# Nanobody substitutions at the HypA interface

The target was the hydrogenase maturation factor HypA from Chloroflexus aurantiacus.

Target sequence: MHELSIAHNIVTIASDAAAEAGVDRISAVHLRIGALAGVVADALRFSFAIAAEGTPLAGAELIIEEVPVVVFCPDCNAEVTLTNPRLFRCPRCDRPCGQIVHGRELELVALETP

Starting nanobody, numbered sequentially along the chain: EVQLVESGGGLVQPGGSLRLSCAASRFSIIIPTMYWVRQAPGKGLEWVSEISWNSTEGKYPDSVKGRFTISRDNAKNTLYLQMNSLRPEDTAVYYCAADPFRLDGSYPPGGYDYRGQGTLVTVSS

The two are predicted to dock like this:
Amino acid sequence: MHELSIAHNIVTIASDAAAEAGVDRISAVHLRIGALAGVVADALRFSFAIAAEGTPLAGAELIIEEVPVVVFCPDCNAEVTLTNPRLFRCPRCDRPCGQIVHGRELELVALETP
Amino acid sequence: EVQLVESGGGLVQPGGSLRLSCAASRFSIIIPTMYWVRQAPGKGLEWVSEISWNSTEGKYPDSVKGRFTISRDNAKNTLYLQMNSLRPEDTAVYYCAADPFRLDGSYPPGGYDYRGQGTLVTVSS
């Protein structure tokens, strides 16, 4: 299961970071997840709760920033946010745009302690 | 969202010193790798220093090695850059930045998405 694999990876990284910092509990994990990452946030939260049991992350909250698809449009010489992520065309000039700037993120940004 | 706030910039004479600070506002946190980067007028971003969360020693390019020292204070959740023997070419806006962990093994270019607004350092007579 894709989300369960990601959840285990989060727990591994965060547990290692907690041990190295001398911290025995993590209260929150901050994530950035792009619209194109193929991750369902609720499924990830569920899988994380399971993976986190018996670790310093037990009961920790996942704080998820969802990142929209942003492309660079060379004709407008600007970054533009796609309102339809299935359609890689500039919403300003309607030309094809496939230079993805944001939207594929799957990142652990920070950990919070109590 | 992560918020970083730089301070400590100013006008200083050549040969002088400044200490920059960077506070991660909302967090008692563990940030994997933190950086100082700078941007001189009309130039791109230049890497100045980095420190990993599990290290007390920083890394530096040759242009600043021996003059700049990065450190962090986990109790205050603050990153520092001590700059000594400053030169006119050190004039720039200095940013602190964080490098997030990639959970899918990807390596996106430009990993300085988490940076503050910057603090201006001017080295001039």

All structures and binding effects were computed rather than measured, so they may be mistaken.

## CDR3 and CDR1 along HypA residues 106 to 113

The first variant, p.Asp104Leu, replaced a CDR3 aspartate that rested against HypA Leu106. It ranked about level with the starting sequence, which remained the working design. The leucine touched HypA Ile6 as well as Leu106, but binder Arg102 lost its salt bridge to HypA Glu107. The extra hydrophobic contact may have been offset by that loss.

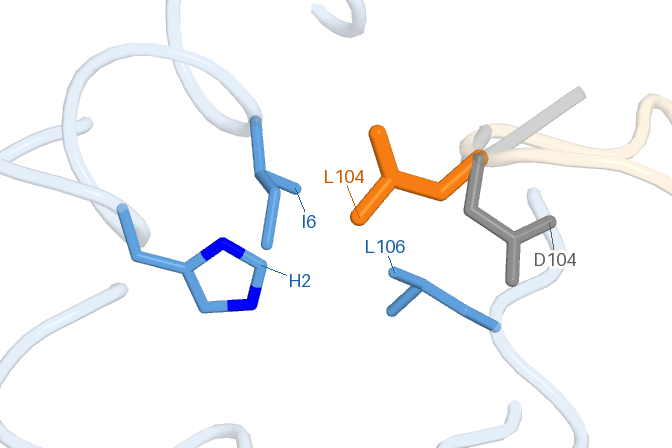
The p.Asp104Leu site with HypA His2, Ile6 and Leu106, showing the old side chain in gray, the new one in orange and target residues in blue. Here and below, any dashes link polar atoms that lie close in one sampled model; the text follows the consensus of the predictions, so the two can differ.

In CDR1, p.Ser28Tyr changed a serine whose backbone hydrogen-bonded to HypA Thr113. Predicted binding hardly moved, and serine stayed. In a shifted pose, the tyrosine lay against HypA Ala21, Val23 and Thr113 without those hydrogen bonds, suggesting a roughly even exchange of polar contacts for packing.

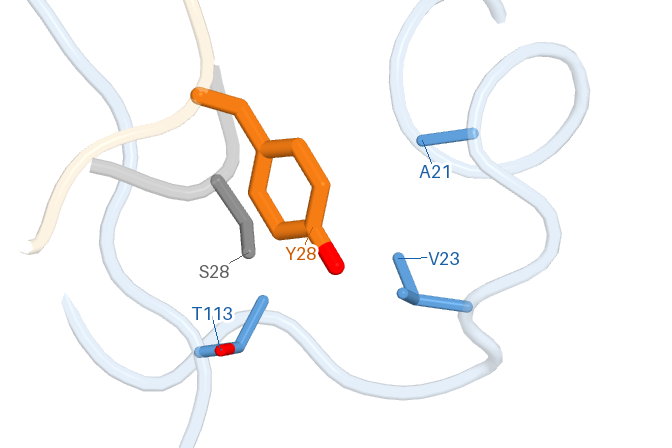
The p.Ser28Tyr site with HypA Ala21, Val23 and Thr113, with the old binder superimposed on the new pose.

The CDR3 substitution p.Leu103His removed a leucine that nestled among HypA Ile10, Leu106, Glu107 and Leu108, its backbone hydrogen-bonded to Asn9 and Leu106. The change was computed to be neutral and was not kept. Histidine found no lasting partner, while the binder shifted and brought its Pro32 against HypA Leu108 and Leu111. Contacts gained elsewhere may have compensated, so a similar rank did not imply a similar interface.

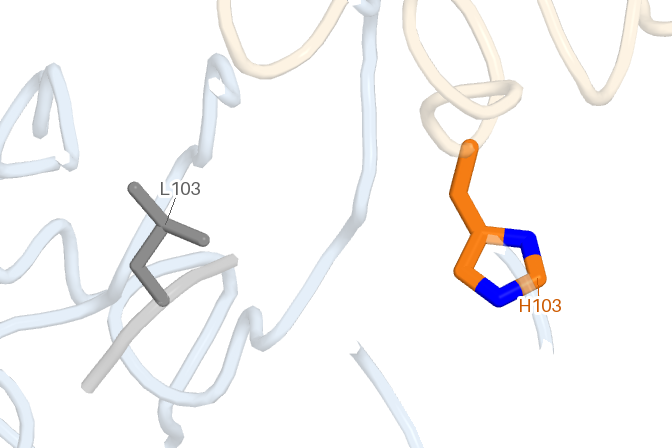
The p.Leu103His site, with the old binder superimposed on the new pose.

## The CDR loops between the target's helix and strand

The variant p.Thr56Arg + p.Phe101Pro altered two loops. Thr56 in CDR2 had no consistent target contact, whereas Phe101 in CDR3 touched HypA Ile13 and Leu108 and shared a backbone hydrogen bond with the latter. The pair ranked slightly better and became the working design.

The pose shifted, with Arg56 reaching Glu20 on the target's helix and Pro101 retaining the Ile13 contact and the backbone bond. Binder Ile31 also settled against HypA Leu108 and Leu111. Arginine suits an acidic neighbor and proline restricts loop motion, but this variant could not separate their contributions.

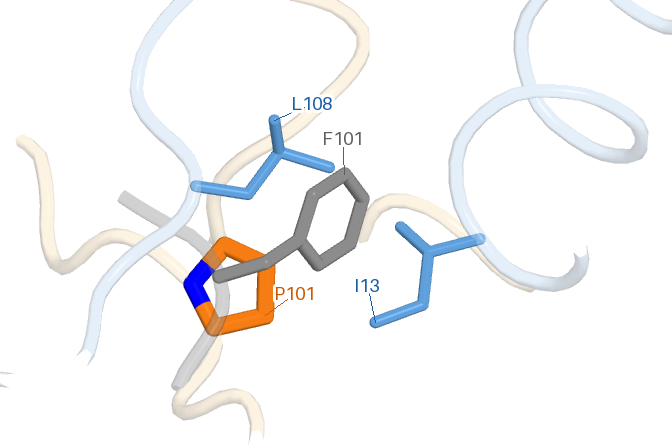
The p.Phe101Pro site with HypA Ile13 and Leu108.

Next, p.Pro100Gly removed a CDR3 ring that leaned on HypA Glu107 and Val109. It was expected neither to help nor to hurt, so proline was retained. The binder moved, and the glycine formed a backbone hydrogen bond with HypA Leu108, which perhaps made up for the missing side chain.

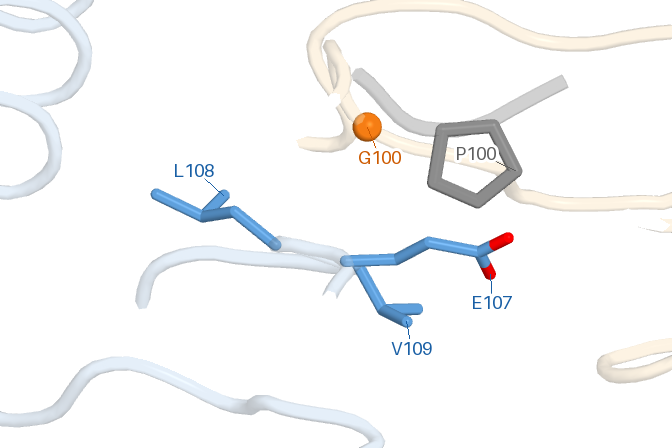
The p.Pro100Gly site with HypA Glu107, Leu108 and Val109.

The substitution p.Leu103His was then tried in the updated working design, where the leucine touched HypA Ile6 in addition to its earlier partners. The ranking was again essentially unchanged, and leucine stayed. This time the binder adopted a different pose, with histidine against HypA Val101. The tie therefore gave no evidence that histidine could fill the leucine's hydrophobic site.

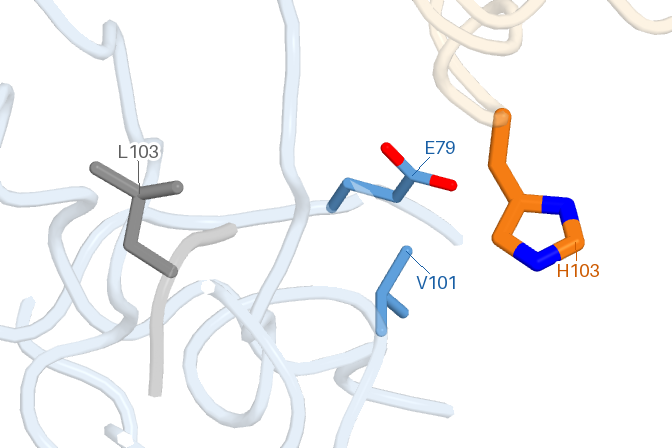
The p.Leu103His site with HypA Glu79 and Val101, with the old binder superimposed on the new pose.

In p.Ser28Trp + p.Pro101Asn, the outgoing serine touched HypA Ala110 and hydrogen-bonded to the backbone of Leu111, while the proline touched HypA Ile13 and bonded to the Leu108 backbone. The combination was predicted to weaken binding and was dropped.

Trp28 lay against HypA His30, Ala110 and Glu112. Asn101 preserved the backbone bond but no longer touched Ile13. A more flexible, polar residue may have suited that hydrophobic surface poorly, although the bulky tryptophan could also have been responsible.

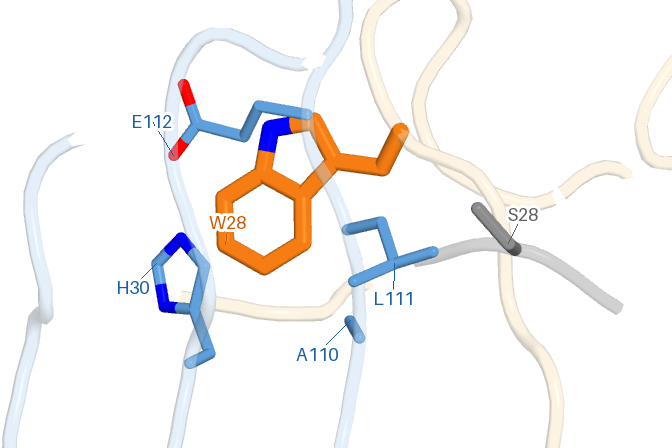
The p.Ser28Trp site with HypA His30, Ala110, Leu111 and Glu112, with the old binder superimposed on the new pose.

With p.Leu103Lys, a positive side chain replaced the leucine that sat among HypA Ile6, Ile10, Leu106, Glu107 and Leu108. This variant was expected to be a far weaker binder and was discarded. No reliable pose emerged, so its contacts could not be read. Despite the nearby glutamate, the site was mostly hydrophobic, and burying a charge there would probably be costly. Histidine, which is usually uncharged, had been tolerated, though only with the binder repositioned.

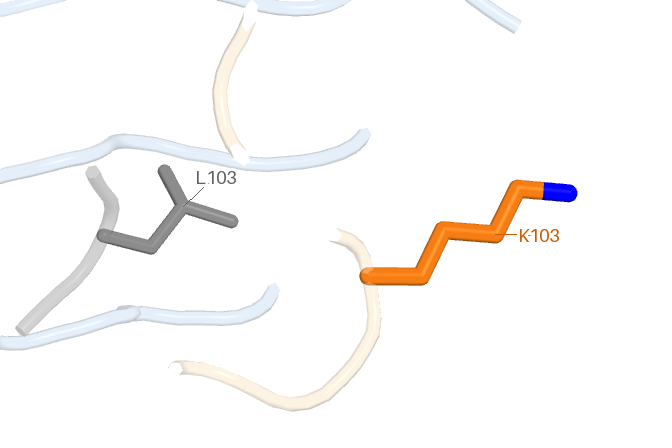
The p.Leu103Lys site, with the old binder superimposed on the new pose.

## CDR2 and CDR1 side chains

The CDR2 substitution p.Ser55Gly trimmed a serine with no persistent target contact. It made no appreciable difference to the ranking and was not adopted. Glycine likewise found no partner, consistent with a position that contributed little directly.

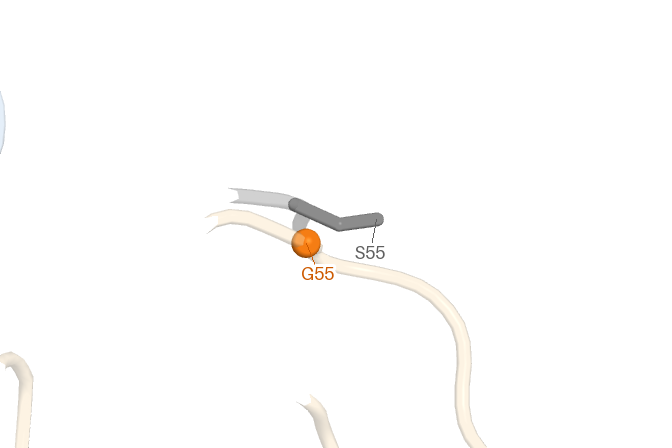
The p.Ser55Gly site.

In CDR1, p.Ile30Leu changed the branching of a side chain that touched Ala17 and Ala21 on the target's helix. Computed binding stayed about the same, and isoleucine remained. Leucine reached only Ala21, but either aliphatic shape seemed adequate against this small nonpolar patch.

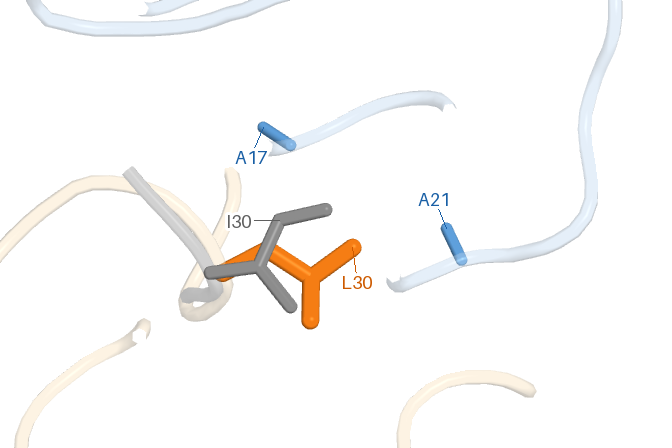
The p.Ile30Leu site with HypA Ala17 and Ala21.

The variant p.Ser28Val took the hydroxyl from the serine that touched HypA Ala110 and bonded to the Leu111 backbone. It ranked alongside the working design without displacing it. Valine only grazed HypA Leu111 and Thr113, while binder Phe27 gained contacts with HypA His30 and Glu112. Together with the tyrosine result, this suggested that the serine side chain was dispensable.

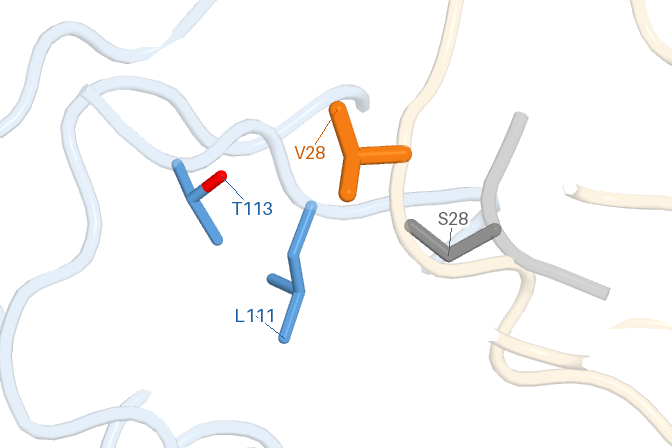
The p.Ser28Val site with HypA Leu111 and Thr113, with the old binder superimposed on the new pose.

## Around HypA Ile13 and residues 107 to 109

The substitution p.Pro100Ile placed a branched side chain where the CDR3 proline met HypA Glu107 and Val109. It was computed to be unfavorable and was left behind. The predicted pose was too uncertain to interpret. Since glycine had been tolerated, isoleucine's bulk near the backbone was a likelier cause than the loss of proline's rigidity.

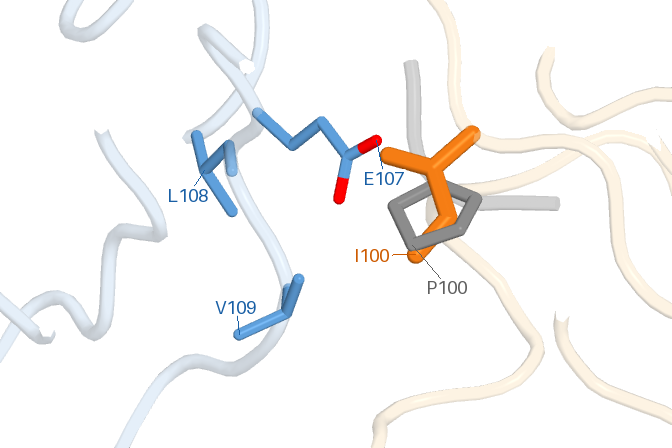
The p.Pro100Ile site with HypA Glu107, Leu108 and Val109.

In CDR2, p.Trp53Tyr replaced a tryptophan that had touched HypA Ala17 and Glu20 at the start but had no stable partner in the working design. The change was expected to help slightly and was carried forward. Tyrosine just brushed HypA Ile13. Its smaller ring may have fitted more easily beside the helix, though so light a contact was thin evidence.

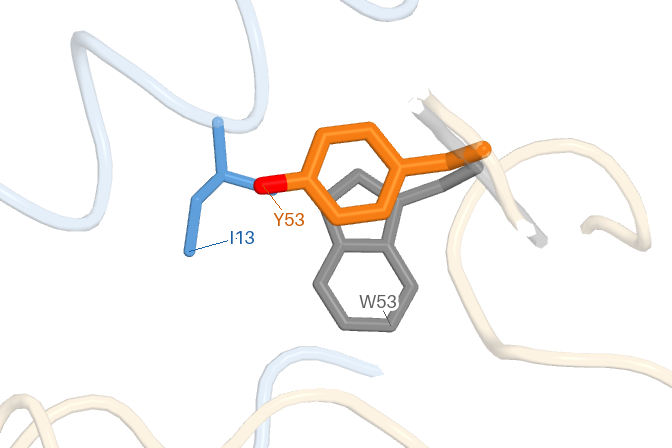
The p.Trp53Tyr site with HypA Ile13.

The variant p.Pro108Arg changed a CDR3 proline that made no regular contact with the target. Predicted binding was much as before, so proline stayed. The arginine formed a salt bridge with HypA Glu107, and binder Asp113 no longer sat close to that like charge. Both changes looked attractive, but the cost of immobilizing a long side chain and stripping away its water may have cancelled the benefit.

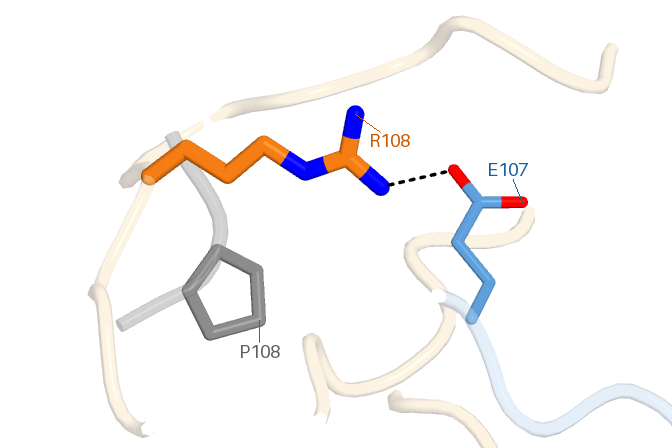
The p.Pro108Arg site with HypA Glu107.

In CDR1, p.Pro32Leu replaced another proline that lacked a lasting target contact. This variant ranked far better and became the working design. The leucine itself only skimmed HypA Val109. Nearby, binder Phe27 moved from HypA Val109 to His30 and Ala110, and binder Ile30 moved from HypA Glu20 to Ala21. The leucine's own contact did not explain so large a gain. Releasing proline's backbone constraint may have let the whole loop sit better.

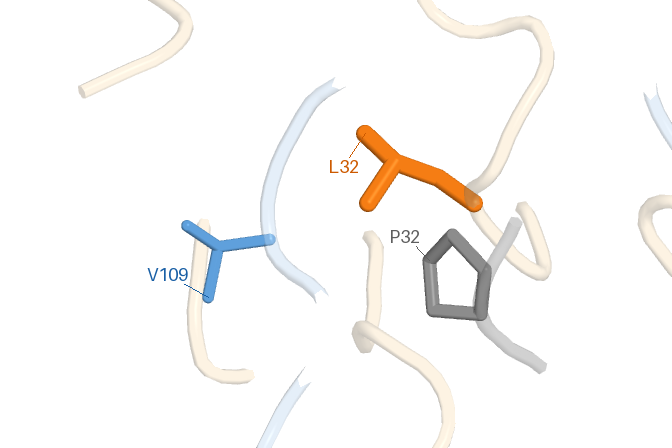
The p.Pro32Leu site with HypA Val109.

The substitution p.Pro101Phe restored the starting residue where the CDR3 proline now touched HypA Ile13 and Leu108 and bonded to the Leu108 backbone. It was predicted to weaken binding greatly, and proline was kept.

Phenylalanine retained the Ile13 contact and the backbone bond but lost the packing against Leu108. Binder Arg56 also lost its salt bridge to HypA Glu20, binder Arg102 its hydrogen bond to the HypA Arg104 backbone, and binder Leu103 its contact with HypA Ile6. Proline probably held a loop shape that supported these interactions. This variant isolated its value in the later background, although its share of the earlier, slight gain remained unknown.

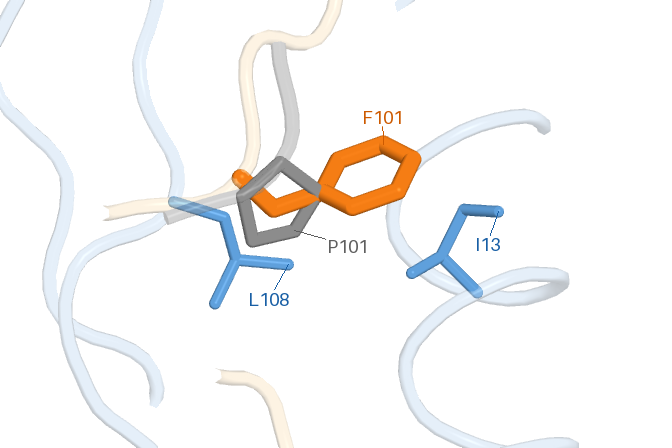
The p.Pro101Phe site with HypA Ile13 and Leu108.

## The whole interface

The best design carried p.Pro32Leu + p.Trp53Tyr + p.Thr56Arg + p.Phe101Pro. It ranked far better than the start, and its interface was predicted with moderate confidence.

Final sequence: EVQLVESGGGLVQPGGSLRLSCAASRFSIIILTMYWVRQAPGKGLEWVSEISYNSREGKYPDSVKGRFTISRDNAKNTLYLQMNSLRPEDTAVYYCAADPPRLDGSYPPGGYDYRGQGTLVTVSS

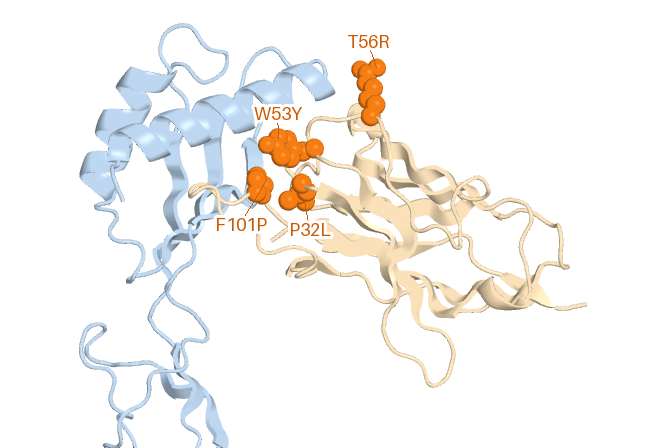
The final complex, with HypA in pale blue, the binder in pale orange and side chains that differ from the start as orange spheres.

The predictions favored a binder that covered the hydrophobic surface between HypA's helix and strand while pairing its CDR3 backbone with target Leu106 and Leu108. In that loop, they favored proline at 101 and a compact residue at 100, with leucine at 103 the only residue tried that occupied the site by HypA Ile6 and Ile10. In CDR1, they preferred leucine to proline at 32, alongside nonpolar packing by Phe27, Ile30 and Ile31. Tyrosine had a slight edge over tryptophan at binder position 53, and binder Arg56 and Arg102 paired with HypA Glu20 and Glu107, though neither arginine was tested alone.

The predictions argued against lysine at binder position 103, isoleucine at 100, phenylalanine at 101, and tryptophan at 28 combined with asparagine at 101. Adding a contact at binder position 104 or 108 brought no clear benefit, and the preferred residues appeared to be those that let whole loops fit the target.